Designing an antibody against human cadherin-23, mutant by mutant

A glutamate sits on a beta strand near the start of this cadherin domain from human cadherin-23, placing a negative charge beside a stretch of alanine, isoleucine and leucine. The binder facing it is an antibody Fv, with a heavy chain (HC) and a light chain (LC). All structures and binding effects here are computed, not measured.

Target sequence: SNASYEAAILENLALGTEIVRVQAYSIDNLNQITYRFNAYTSTQAKALFKIDAITGVITVQGLVDREKGDFYTLTVVADDGGPKVDSTVKVYITVLDENDNSPRF

Starting design: VH: EVQLVQSGAEVKKPGSSVKVSCKASGGTFSDYAISWVRQAPGQGLEWMGGISLFFGTLNYAQKFQGRVTITADESTSTAYMELSSLRSEDTAVYYCARRRPGDRKRSEYSWGQGTLVTVSS VL: NFMLTQPHSVSESPGKTVTISCTRSSGDIRVGLFYWYQQRPGSAPTTVIYRNYYRPSGVPDRFSGSIDSSSNSASLTISGLKTEDEADYYCQSYEFSPQEMVFGGGTKLTVL

Folding the sequences together gives this model.
Amino acid sequence: SNASYEAAILENLALGTEIVRVQAYSIDNLNQITYRFNAYTSTQAKALFKIDAITGVITVQGLVDREKGDFYTLTVVADDGGPKVDSTVKVYITVLDENDNSPRF
Amino acid sequence: EVQLVQSGAEVKKPGSSVKVSCKASGGTFSDYAISWVRQAPGQGLEWMGGISLFFGTLNYAQKFQGRVTITADESTSTAYMELSSLRSEDTAVYYCARRRPGDRKRSEYSWGQGTLVTVSS
Amino acid sequence: NFMLTQPHSVSESPGKTVTISCTRSSGDIRVGLFYWYQQRPGSAPTTVIYRNYYRPSGVPDRFSGSIDSSSNSASLTISGLKTEDEADYYCQSYEFSPQEMVFGGGTKLTVL
């Protein structure tokens, strides 16, 4: 499938906060689907976001700082253990400043 | 400025289907995500589903799964929402709304004028 | 899935300030972005705030949006109220698992 996912978050989320869940399927799959980020996912993105290999849930694992990056593309591989080429989907994450009335220069 | 023009009001019998169109003028159609939202008389806004040509996604609200079909025709810059097995409680104004998901700084929604669908026996 | 709760109605006098709350029932308010829509009787909704705090062109700067993590809520604030501001106001955010738009129940603003 060529499906993609989008999410949008404010910076400074608590670690472990769920952002989005990826759900893949296989017509012939008798085995558990596992999820991982692939090499096209940047090192910075892998430091900030984690995907659960079983559930496909993406959570925050690093401090999201909009000034260091306001947009991330995660490339997720869904692996069904079969001989077929693994399918991939993209997850787009937009990051905004937290508007808590803090002064800005 | 992008304008969204929806098809005209319809009167339908229970058990039938309705297909509402939403035509955009201006802009590149594939840059947009389109949502369908309805509003029953005196009630609030209720999301039905949406299609994003930019992300290649199609999602339906669980309540409408199996009764709603959302499609798009890039050649005419038109999105469609079809609701089947109509009931009297489906009487509502049906809106389309569009945003540009790739424009992270100015991704505001534009709303169509609404299409009244009346379901009566 | 979460719900967005708004007061059913609010009222205030011309020239004053009103705040309409939108409380998220579960999950972190900072996941997803908030949109605010104004709807006058007989008309389609129009966007007054997008992505938490931004105003589309043509929306007066007396409209502002904010997020409060401690109360898990978003707010629309309208200062310098005018009689033309009398309308229904809806907040909206996103559920990403599954991918859905979520609307608040709406707030009727009366300007007395």
């Amino acid at each position: 499938s060529n499906a993609s996912y989008e999410a949008a978050i404010l910076e400074n989320l608590a670690l472990g906060t769920e952002i989005v869940r990826v759900q893949a399927y296989s017509i012939d799959n008798l085995n558990q689907i596992t999820y991982r980020f692939n090499a096209y996912t940047s090192t910075q993105a892998k430091a900030l976001f984690k995907i659960d290999a079983i559930t496909g849930v993406i959570t925050v694992q690093g401090l999201v700082d909009r000034e260091k990056g306001d947009f991330y593309t995660l490339t997720v591989v869904a692996d069904d253990g079969g001989p077929k080429v693994d399918s991939t989907v993209k997850v787009y994450i937009t990051v905004l400043d937290e508007n808590d009335n803090s002064p800005r220069f | 400025e992008v304008q969204l023009v929806q098809s005209g009001a319809e009167v339908k019998k229970p058990g039938s289907s309705v297909k509402v169109s939403c035509k955009a003028s201006g802009g590149t159609f594939s840059d947009y995500a389109i949502s369908w939202v309805r509003q029953a008389p005196g009630q609030g806004l209720e999301w039905m589903g949406g299609i994003s040509l930019f992300f290649g996604t199609l999602n339906y609200a669980q309540k409408f799964q199996g009764r709603v079909t959302i499609t798009a025709d890039e050649s005419t810059s038109t999105a469609y929402m079809e609701l089947s097995s109509l009931r009297s409680e489906d009487t509502a104004v049906y809106y389309c709304a569009r945003r540009r998901p790739g424009d992270r700084k100015r991704s505001e929604y534009s709303w169509g004028q609404g299409t009244l669908v009346t379901v009566s026996s | 899935n979460f719900m967005l709760t708004q007061p059913h109605s609010v009222s205030e006098s011309p020239g004053k300030t009103v705040t309409i709350s939108c409380t998220r029932s579960s999950g972190d308010i900072r996941v997803g972005l908030f949109y605010w829509y104004q709807q006058r009787p007989g008309s389609a909704p129009t966007t007054v705030i997008y992505r938490n705090y931004y105003r589309p062109s043509g929306v007066p700067d007396r409209f502002s949006g904010s997020i409060d993590s401690s109360s898990n809520s978003a707010s629309l604030t309208i200062s310098g109220l005018k009689t033309e501001d009398e309308a229904d106001y809806y907040c909206q955010s996103y559920e990403f698992s599954p991918q859905e738009m979520v609307f608040g129940g709406g707030t009727k603003l009366t300007v007395l």

Numbering runs sequentially along each chain, and residues without an HC or LC label belong to the target. In the starting model, HC Arg99 forms a salt bridge with Glu6, while the CDR-L1 loop makes backbone hydrogen bonds with Ala8 and Leu10. Each mutant is compared with the parent sequence, meaning the best design so far.

Problem: In CDR-L1, LC Val31 rests against Ile9 and Leu13, and LC Leu33 against Ala8 and Leu96. What do LC V31N and LC L33F do together?

Solution: The mutant scores far below the parent sequence and cannot be placed reliably on the target. Added polarity or added bulk could upset these nonpolar contacts, but the pair does not separate the two.

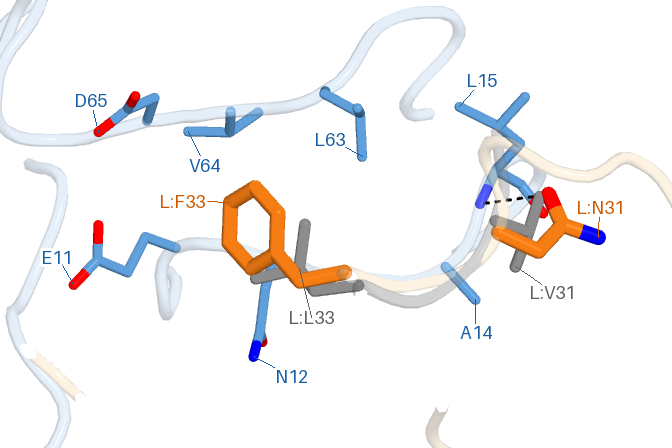
LC V31N and L33F near Glu11, Asn12 and Leu63, with the old binder overlaid on the new pose, old side chains gray, new ones orange and target residues blue. The close-ups each come from a single predicted structure, whose polar contacts are dashed; the text follows the consensus of the predictions, so the two can differ.

Problem: What if only LC Leu33, the neighbor of Ala8 and Leu96, changes, through LC L33Y?

Solution: Predicted affinity decreases sharply, and the pose is uncertain. An aromatic ring may be too large for a spot where the two backbones meet.

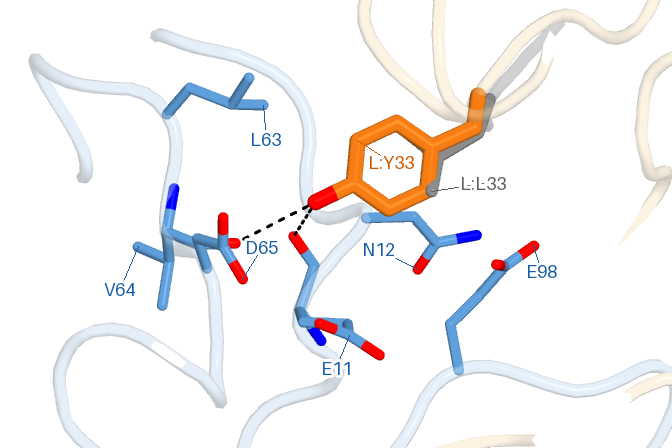
LC L33Y, overlaid on the new pose near Glu11, Asn12 and Glu98.

Problem: LC Phe34, next along the loop, has no consistent target contact. How does LC F34V fare?

Solution: It is strongly disfavored by the calculation, with no dependable pose. Target contacts do not explain this, though the ring may support the loop from within the antibody.

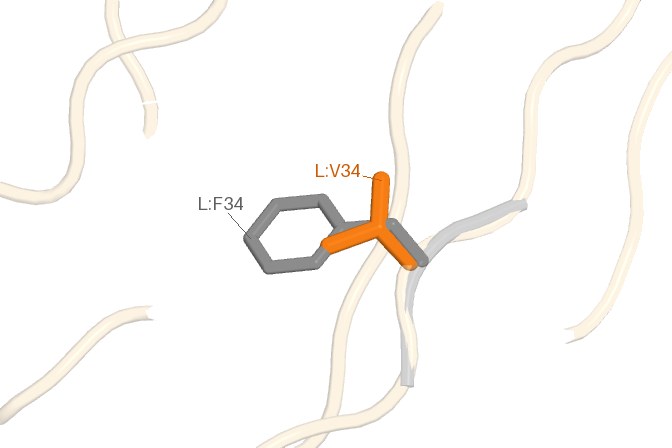
LC F34V, overlaid on the new pose, with no target residue close enough to draw.

Problem: HC Thr57 in CDR-H2 touches Ser4. What does HC T57R change?

Solution: The mutant ranks slightly higher and becomes the parent sequence. Arginine keeps the Ser4 contact, hydrogen bonds to that residue's backbone and reaches Tyr5, while HC Phe55 also settles against Ser4. The longer reach probably accounts for the small gain.

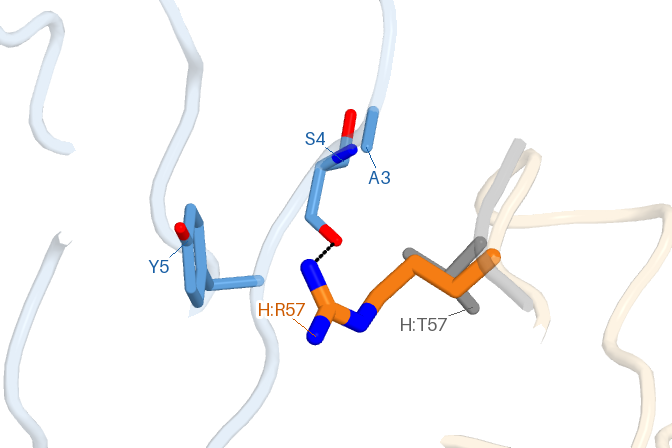
HC T57R beside Ala3, Ser4 and Tyr5.

Problem: HC Lys105 in CDR-H3 lies near the similarly charged Arg66, and LC Phe96 in CDR-L3 covers Glu6, Ala7, Ala8 and Val20. What follows from HC K105D with LC F96K?

Solution: The modelled interface deteriorates severely, leaving no trustworthy pose. Putting a charge on a largely nonpolar patch may outweigh any relief near Arg66, although neither mutation is isolated.

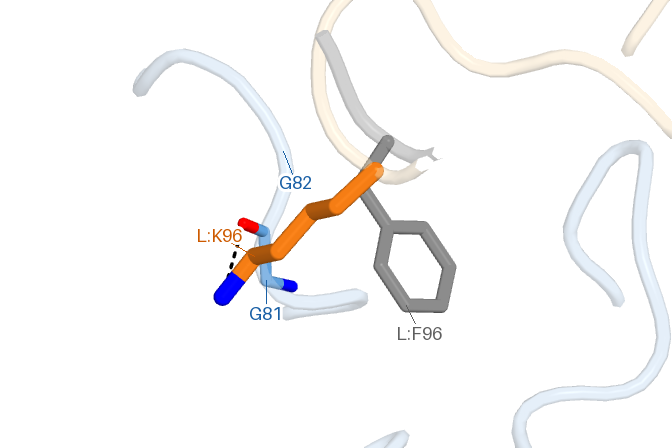
LC F96K, overlaid on the new pose near Gly81 and Gly82.

Problem: HC Phe55 in CDR-H2 shares a backbone hydrogen bond with Ser4 and contacts Ser4, Glu6 and Tyr92. How does HC F55L compare?

Solution: It scores level with the parent sequence and is not kept. Leucine preserves these contacts and adds Tyr5, while HC Phe54 meets Tyr92, so an aromatic ring seems optional at HC position 55.

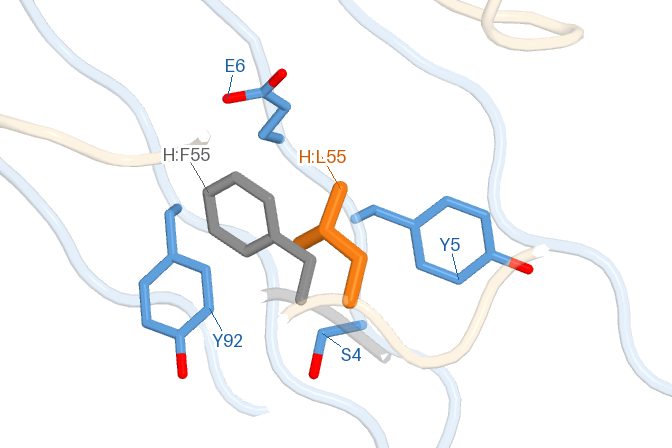
HC F55L with Ser4, Tyr5, Glu6 and Tyr92.

Problem: HC Pro101 in CDR-H3 only grazes Glu6. What is the effect of HC P101V?

Solution: The ranking hardly moves, and the parent sequence stays. Valine finds no lasting contact, which suggests that this side chain contributes little directly.

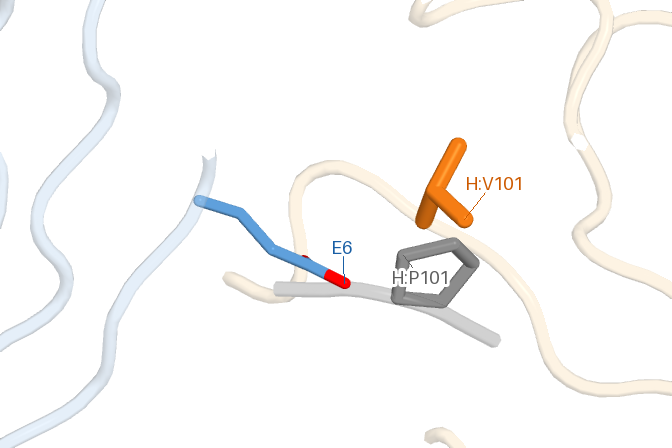
HC P101V near Glu6.

Problem: LC Leu33 still lies against Ala8 and Leu96. What does LC L33F do alone?

Solution: The mutant ranks far lower, and its placement is unreliable. Phenylalanine and tyrosine fare alike here, pointing to the ring's size or shape as the likely trouble, with or without a hydroxyl.

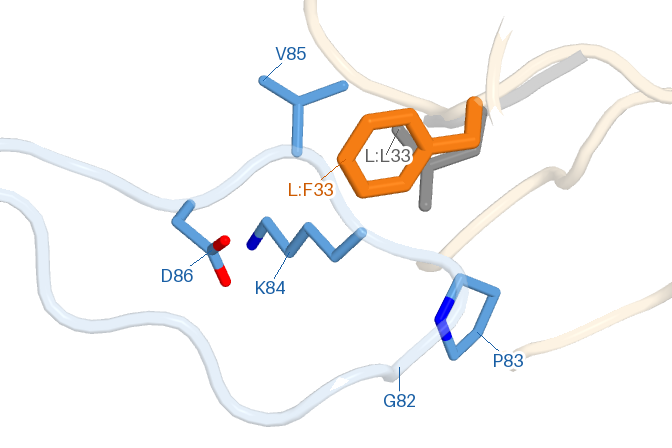
LC L33F, overlaid on the new pose near Pro83, Lys84 and Val85.

Problem: HC Phe55 contacts Ser4, Glu6 and Tyr92, whereas LC Tyr54 in CDR-L2 has no regular partner. What happens when HC F55L accompanies LC Y54H?

Solution: Predicted affinity is essentially unchanged, and neither mutation is adopted. Leucine takes over the phenylalanine's contacts and histidine stays unengaged, so the target probably sees much the same surface.

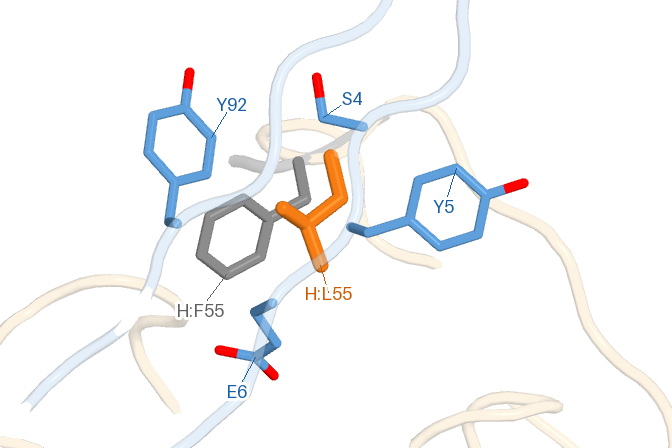
HC F55L among Ser4, Tyr5, Glu6 and Tyr92.

Problem: LC Asn52 in CDR-L2 makes only a glancing contact with Leu10. Where does LC N52Y rank?

Solution: It scores above the parent sequence and is carried forward. Tyrosine lies across Leu10 and Leu96, and a broad ring plausibly covers these leucines better than a small polar amide. The gain comes even though LC Leu33 loses touch with Leu96.

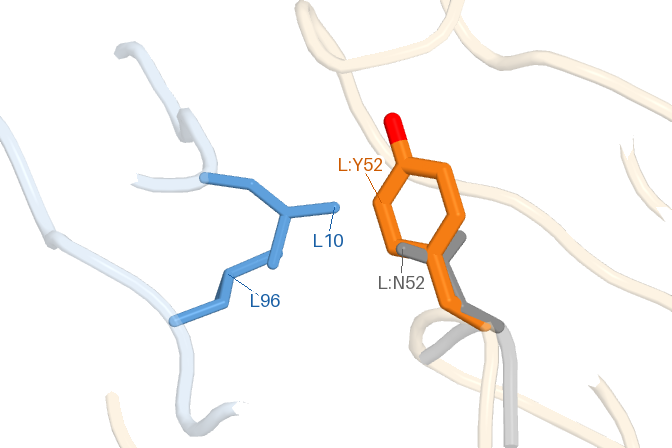
LC N52Y with Leu10 and Leu96.

Problem: Next door, LC Tyr53 now leans on Glu98. What comes of LC Y53Q?

Solution: The calculation has no real preference, so tyrosine stays. Glutamine retains the Glu98 contact and hydrogen bonds to its backbone, perhaps just making up for the lost ring.

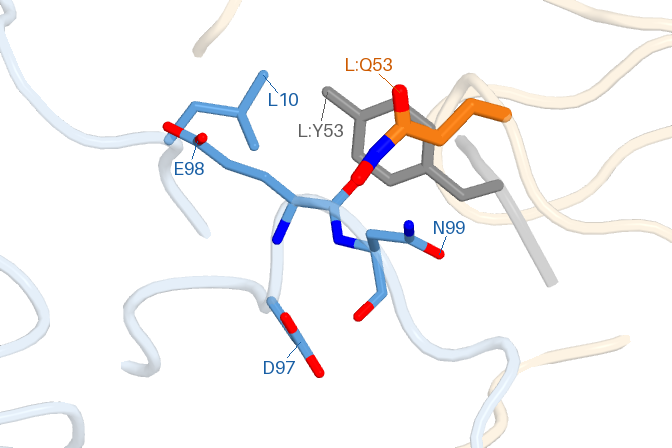
LC Y53Q near Leu10, Asp97, Glu98 and Asn99.

Problem: HC Phe55 now touches Ser4 and Glu6, and HC Pro101 brushes Glu6. How do HC F55L and HC P101V behave together?

Solution: The modelled interface improves, and both enter the parent sequence. Leucine restores the backbone hydrogen bond with Ser4 and the contact with Tyr92, while valine stays at the fringe of Glu6. Each was neutral alone, before LC N52Y, so the gain may reflect their pairing or the new background.

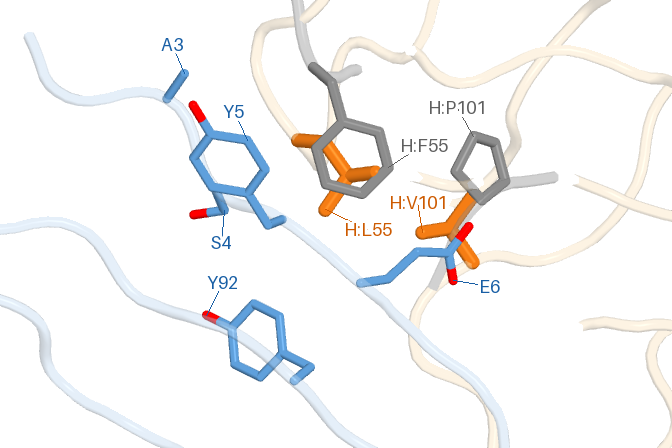
HC F55L and P101V with Ser4, Glu6 and Tyr92.

Problem: LC Phe96 sits over Glu6, Ala7, Ala8 and Val20. What does the larger ring of LC F96W bring?

Solution: The mutant ranks about the same and is set aside. Tryptophan holds Glu6, Ala7 and Val20 but not Ala8. The patch seems to accept a bigger aromatic group without rewarding it.

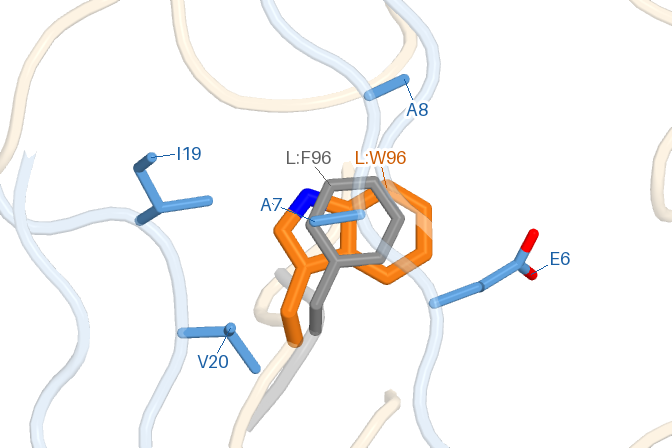
LC F96W beside Glu6, Ala7, Ala8 and Val20.

Problem: LC Tyr53 currently contacts Glu98 and Asn99. What if LC Y53F removes its hydroxyl?

Solution: Predicted affinity increases slightly, making this the parent sequence. The ring now meets Leu10 and Glu98, and LC Arg30 gains a hydrogen bond to the Glu11 backbone. Phenylalanine may suit the nonpolar Leu10 better than tyrosine or glutamine does.

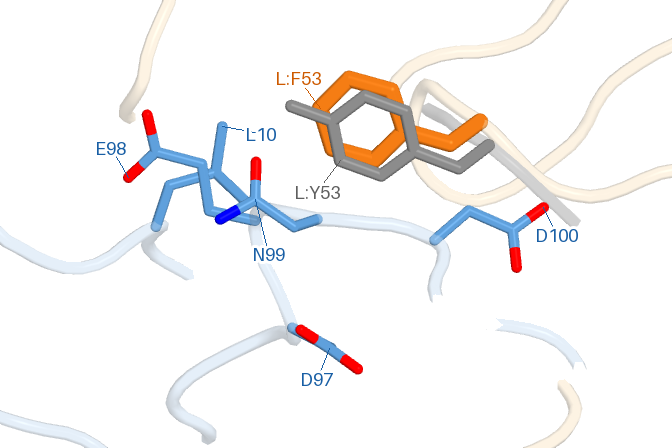
LC Y53F with Leu10, Glu98 and Asn99.

Problem: HC Gly102 in CDR-H3 scarcely reaches Glu6. How does adding a side chain with HC G102L play out?

Solution: It is roughly a tie, and glycine remains. Leucine touches Tyr92 and its backbone hydrogen bonds to Glu6, but HC Phe54 and HC Leu55 both lose Tyr92. This looks like an exchange of contacts with little net benefit.

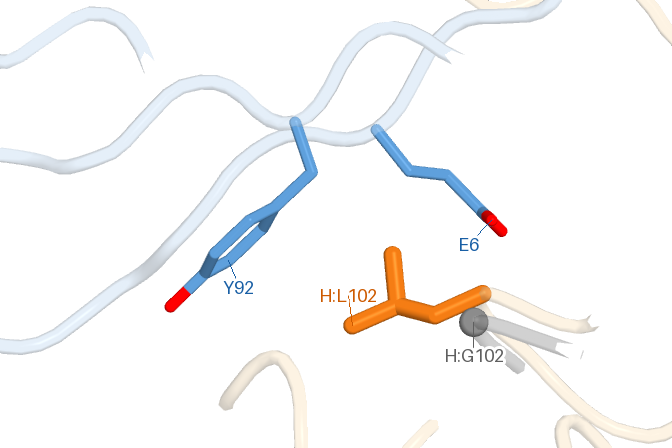
HC G102L near Glu6 and Tyr92.

Problem: HC Thr28 in CDR-H1 has no stable target contact, and LC Gln99 in CDR-L3 now only skims Glu6. What results from HC T28I plus LC Q99R?

Solution: The pair is disfavored by the calculation and dropped. Arginine forms a salt bridge with Glu6 and isoleucine stays out of the interface, while HC Leu55 loses Tyr92 and HC Arg57 loses Ala3. These contacts do not settle which mutation carries the cost.

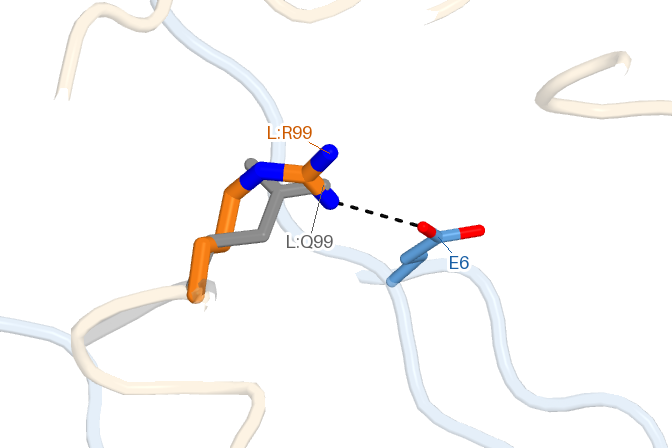
LC Q99R beside Glu6.

Problem: LC Arg30 in CDR-L1 hydrogen bonds to the backbones of Leu10 and Glu11, lies along Leu10 and Leu13, and forms a salt bridge with Glu98. What does LC R30W do?

Solution: The mutant scores far below the parent sequence, and no convincing pose emerges. Tryptophan offers nonpolar surface but lacks arginine's charge and flexibility, both of which probably matter here.

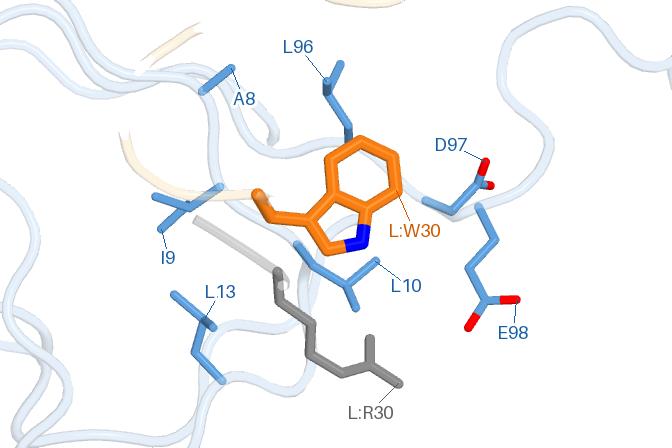
LC R30W, overlaid on the new pose near Leu10, Leu13 and Glu98.

Problem: With LC Gln99 still at the edge of Glu6, how does LC Q99R fare by itself?

Solution: Predicted affinity holds steady, and the parent sequence is retained. The salt bridge forms again, possibly offset by lost CDR-H2 contacts with Tyr92 and Ala3. The earlier decline therefore seems to involve HC T28I, alone or in combination.

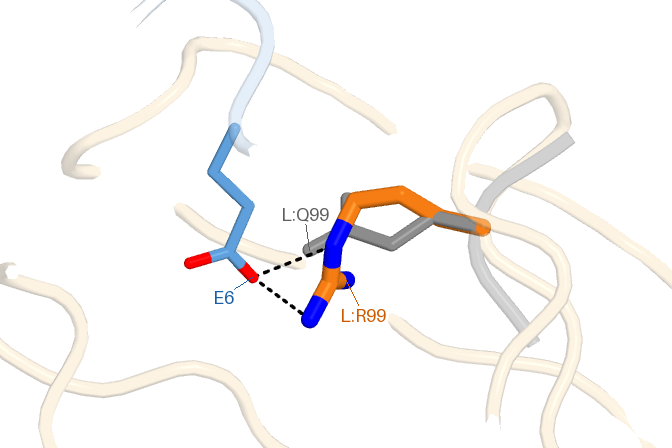
LC Q99R with Glu6.

Problem: HC Val101 makes marginal contact with Glu6. What changes with the polar side chain of HC V101S?

Solution: The mutant ranks alongside the parent sequence, which keeps its valine. Serine and the HC Gly102 backbone both hydrogen bond to Glu6, while HC Leu55 loses Tyr92. The new bonds may do little more than replace those Glu6 would make with water.

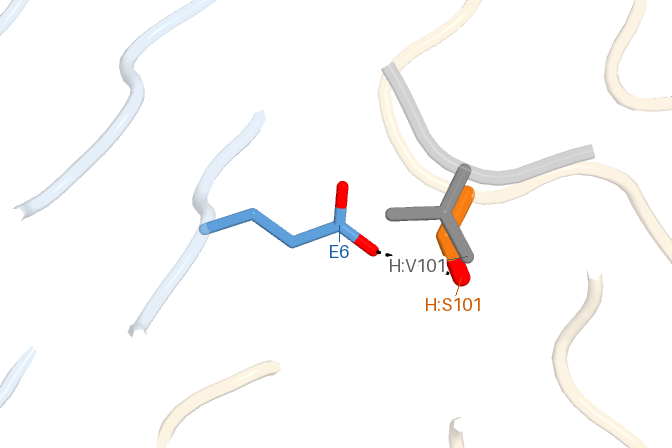
HC V101S near Glu6.

The best design is the parent sequence established by LC Y53F. It carries HC F55L, T57R and P101V together with LC N52Y and Y53F, ranks far higher than the starting design, and has a confidently predicted interface.

Final design: VH: EVQLVQSGAEVKKPGSSVKVSCKASGGTFSDYAISWVRQAPGQGLEWMGGISLFLGRLNYAQKFQGRVTITADESTSTAYMELSSLRSEDTAVYYCARRRVGDRKRSEYSWGQGTLVTVSS VL: NFMLTQPHSVSESPGKTVTISCTRSSGDIRVGLFYWYQQRPGSAPTTVIYRYFYRPSGVPDRFSGSIDSSSNSASLTISGLKTEDEADYYCQSYEFSPQEMVFGGGTKLTVL

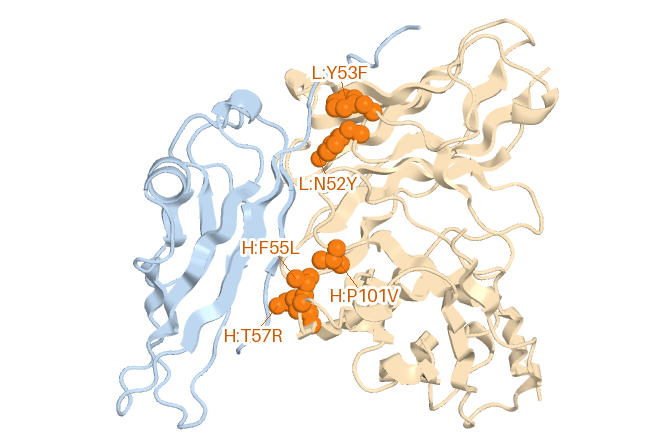
The whole final complex, with the target pale blue, the binder pale orange and the side chains that differ from the start as orange spheres.

The predictions favor a binder that keeps CDR-L1 against the target's backbone, with LC Arg30 bonded to Leu10 and LC Gly32 to Ala8. They favor arginine at LC position 30 to reach Glu98, leucine at LC position 33, and phenylalanine at LC position 34, even without direct target contact. LC Val31 adds nonpolar contact with Ile9, Leu13 and Ile19. Around this loop, aromatic rings suit the nonpolar patches: LC Tyr52 over Leu10 and Leu96, LC Phe53 beside Leu10, and phenylalanine or tryptophan at LC position 96 over Ala7 and Val20.

On the heavy chain, the favored arrangement has HC Arg99 paired with Glu6, the long HC Arg57 reaching Tyr5, and a hydrophobic residue at HC position 55 contacting Ser4 and Tyr92, with leucine there doing best when introduced alongside HC Val101. Further polar contacts to Glu6 bring no predicted gain. The changes to avoid, by these calculations, are aromatic rings at LC positions 30 and 33, valine at LC position 34 and, less certainly, a charge at LC position 96.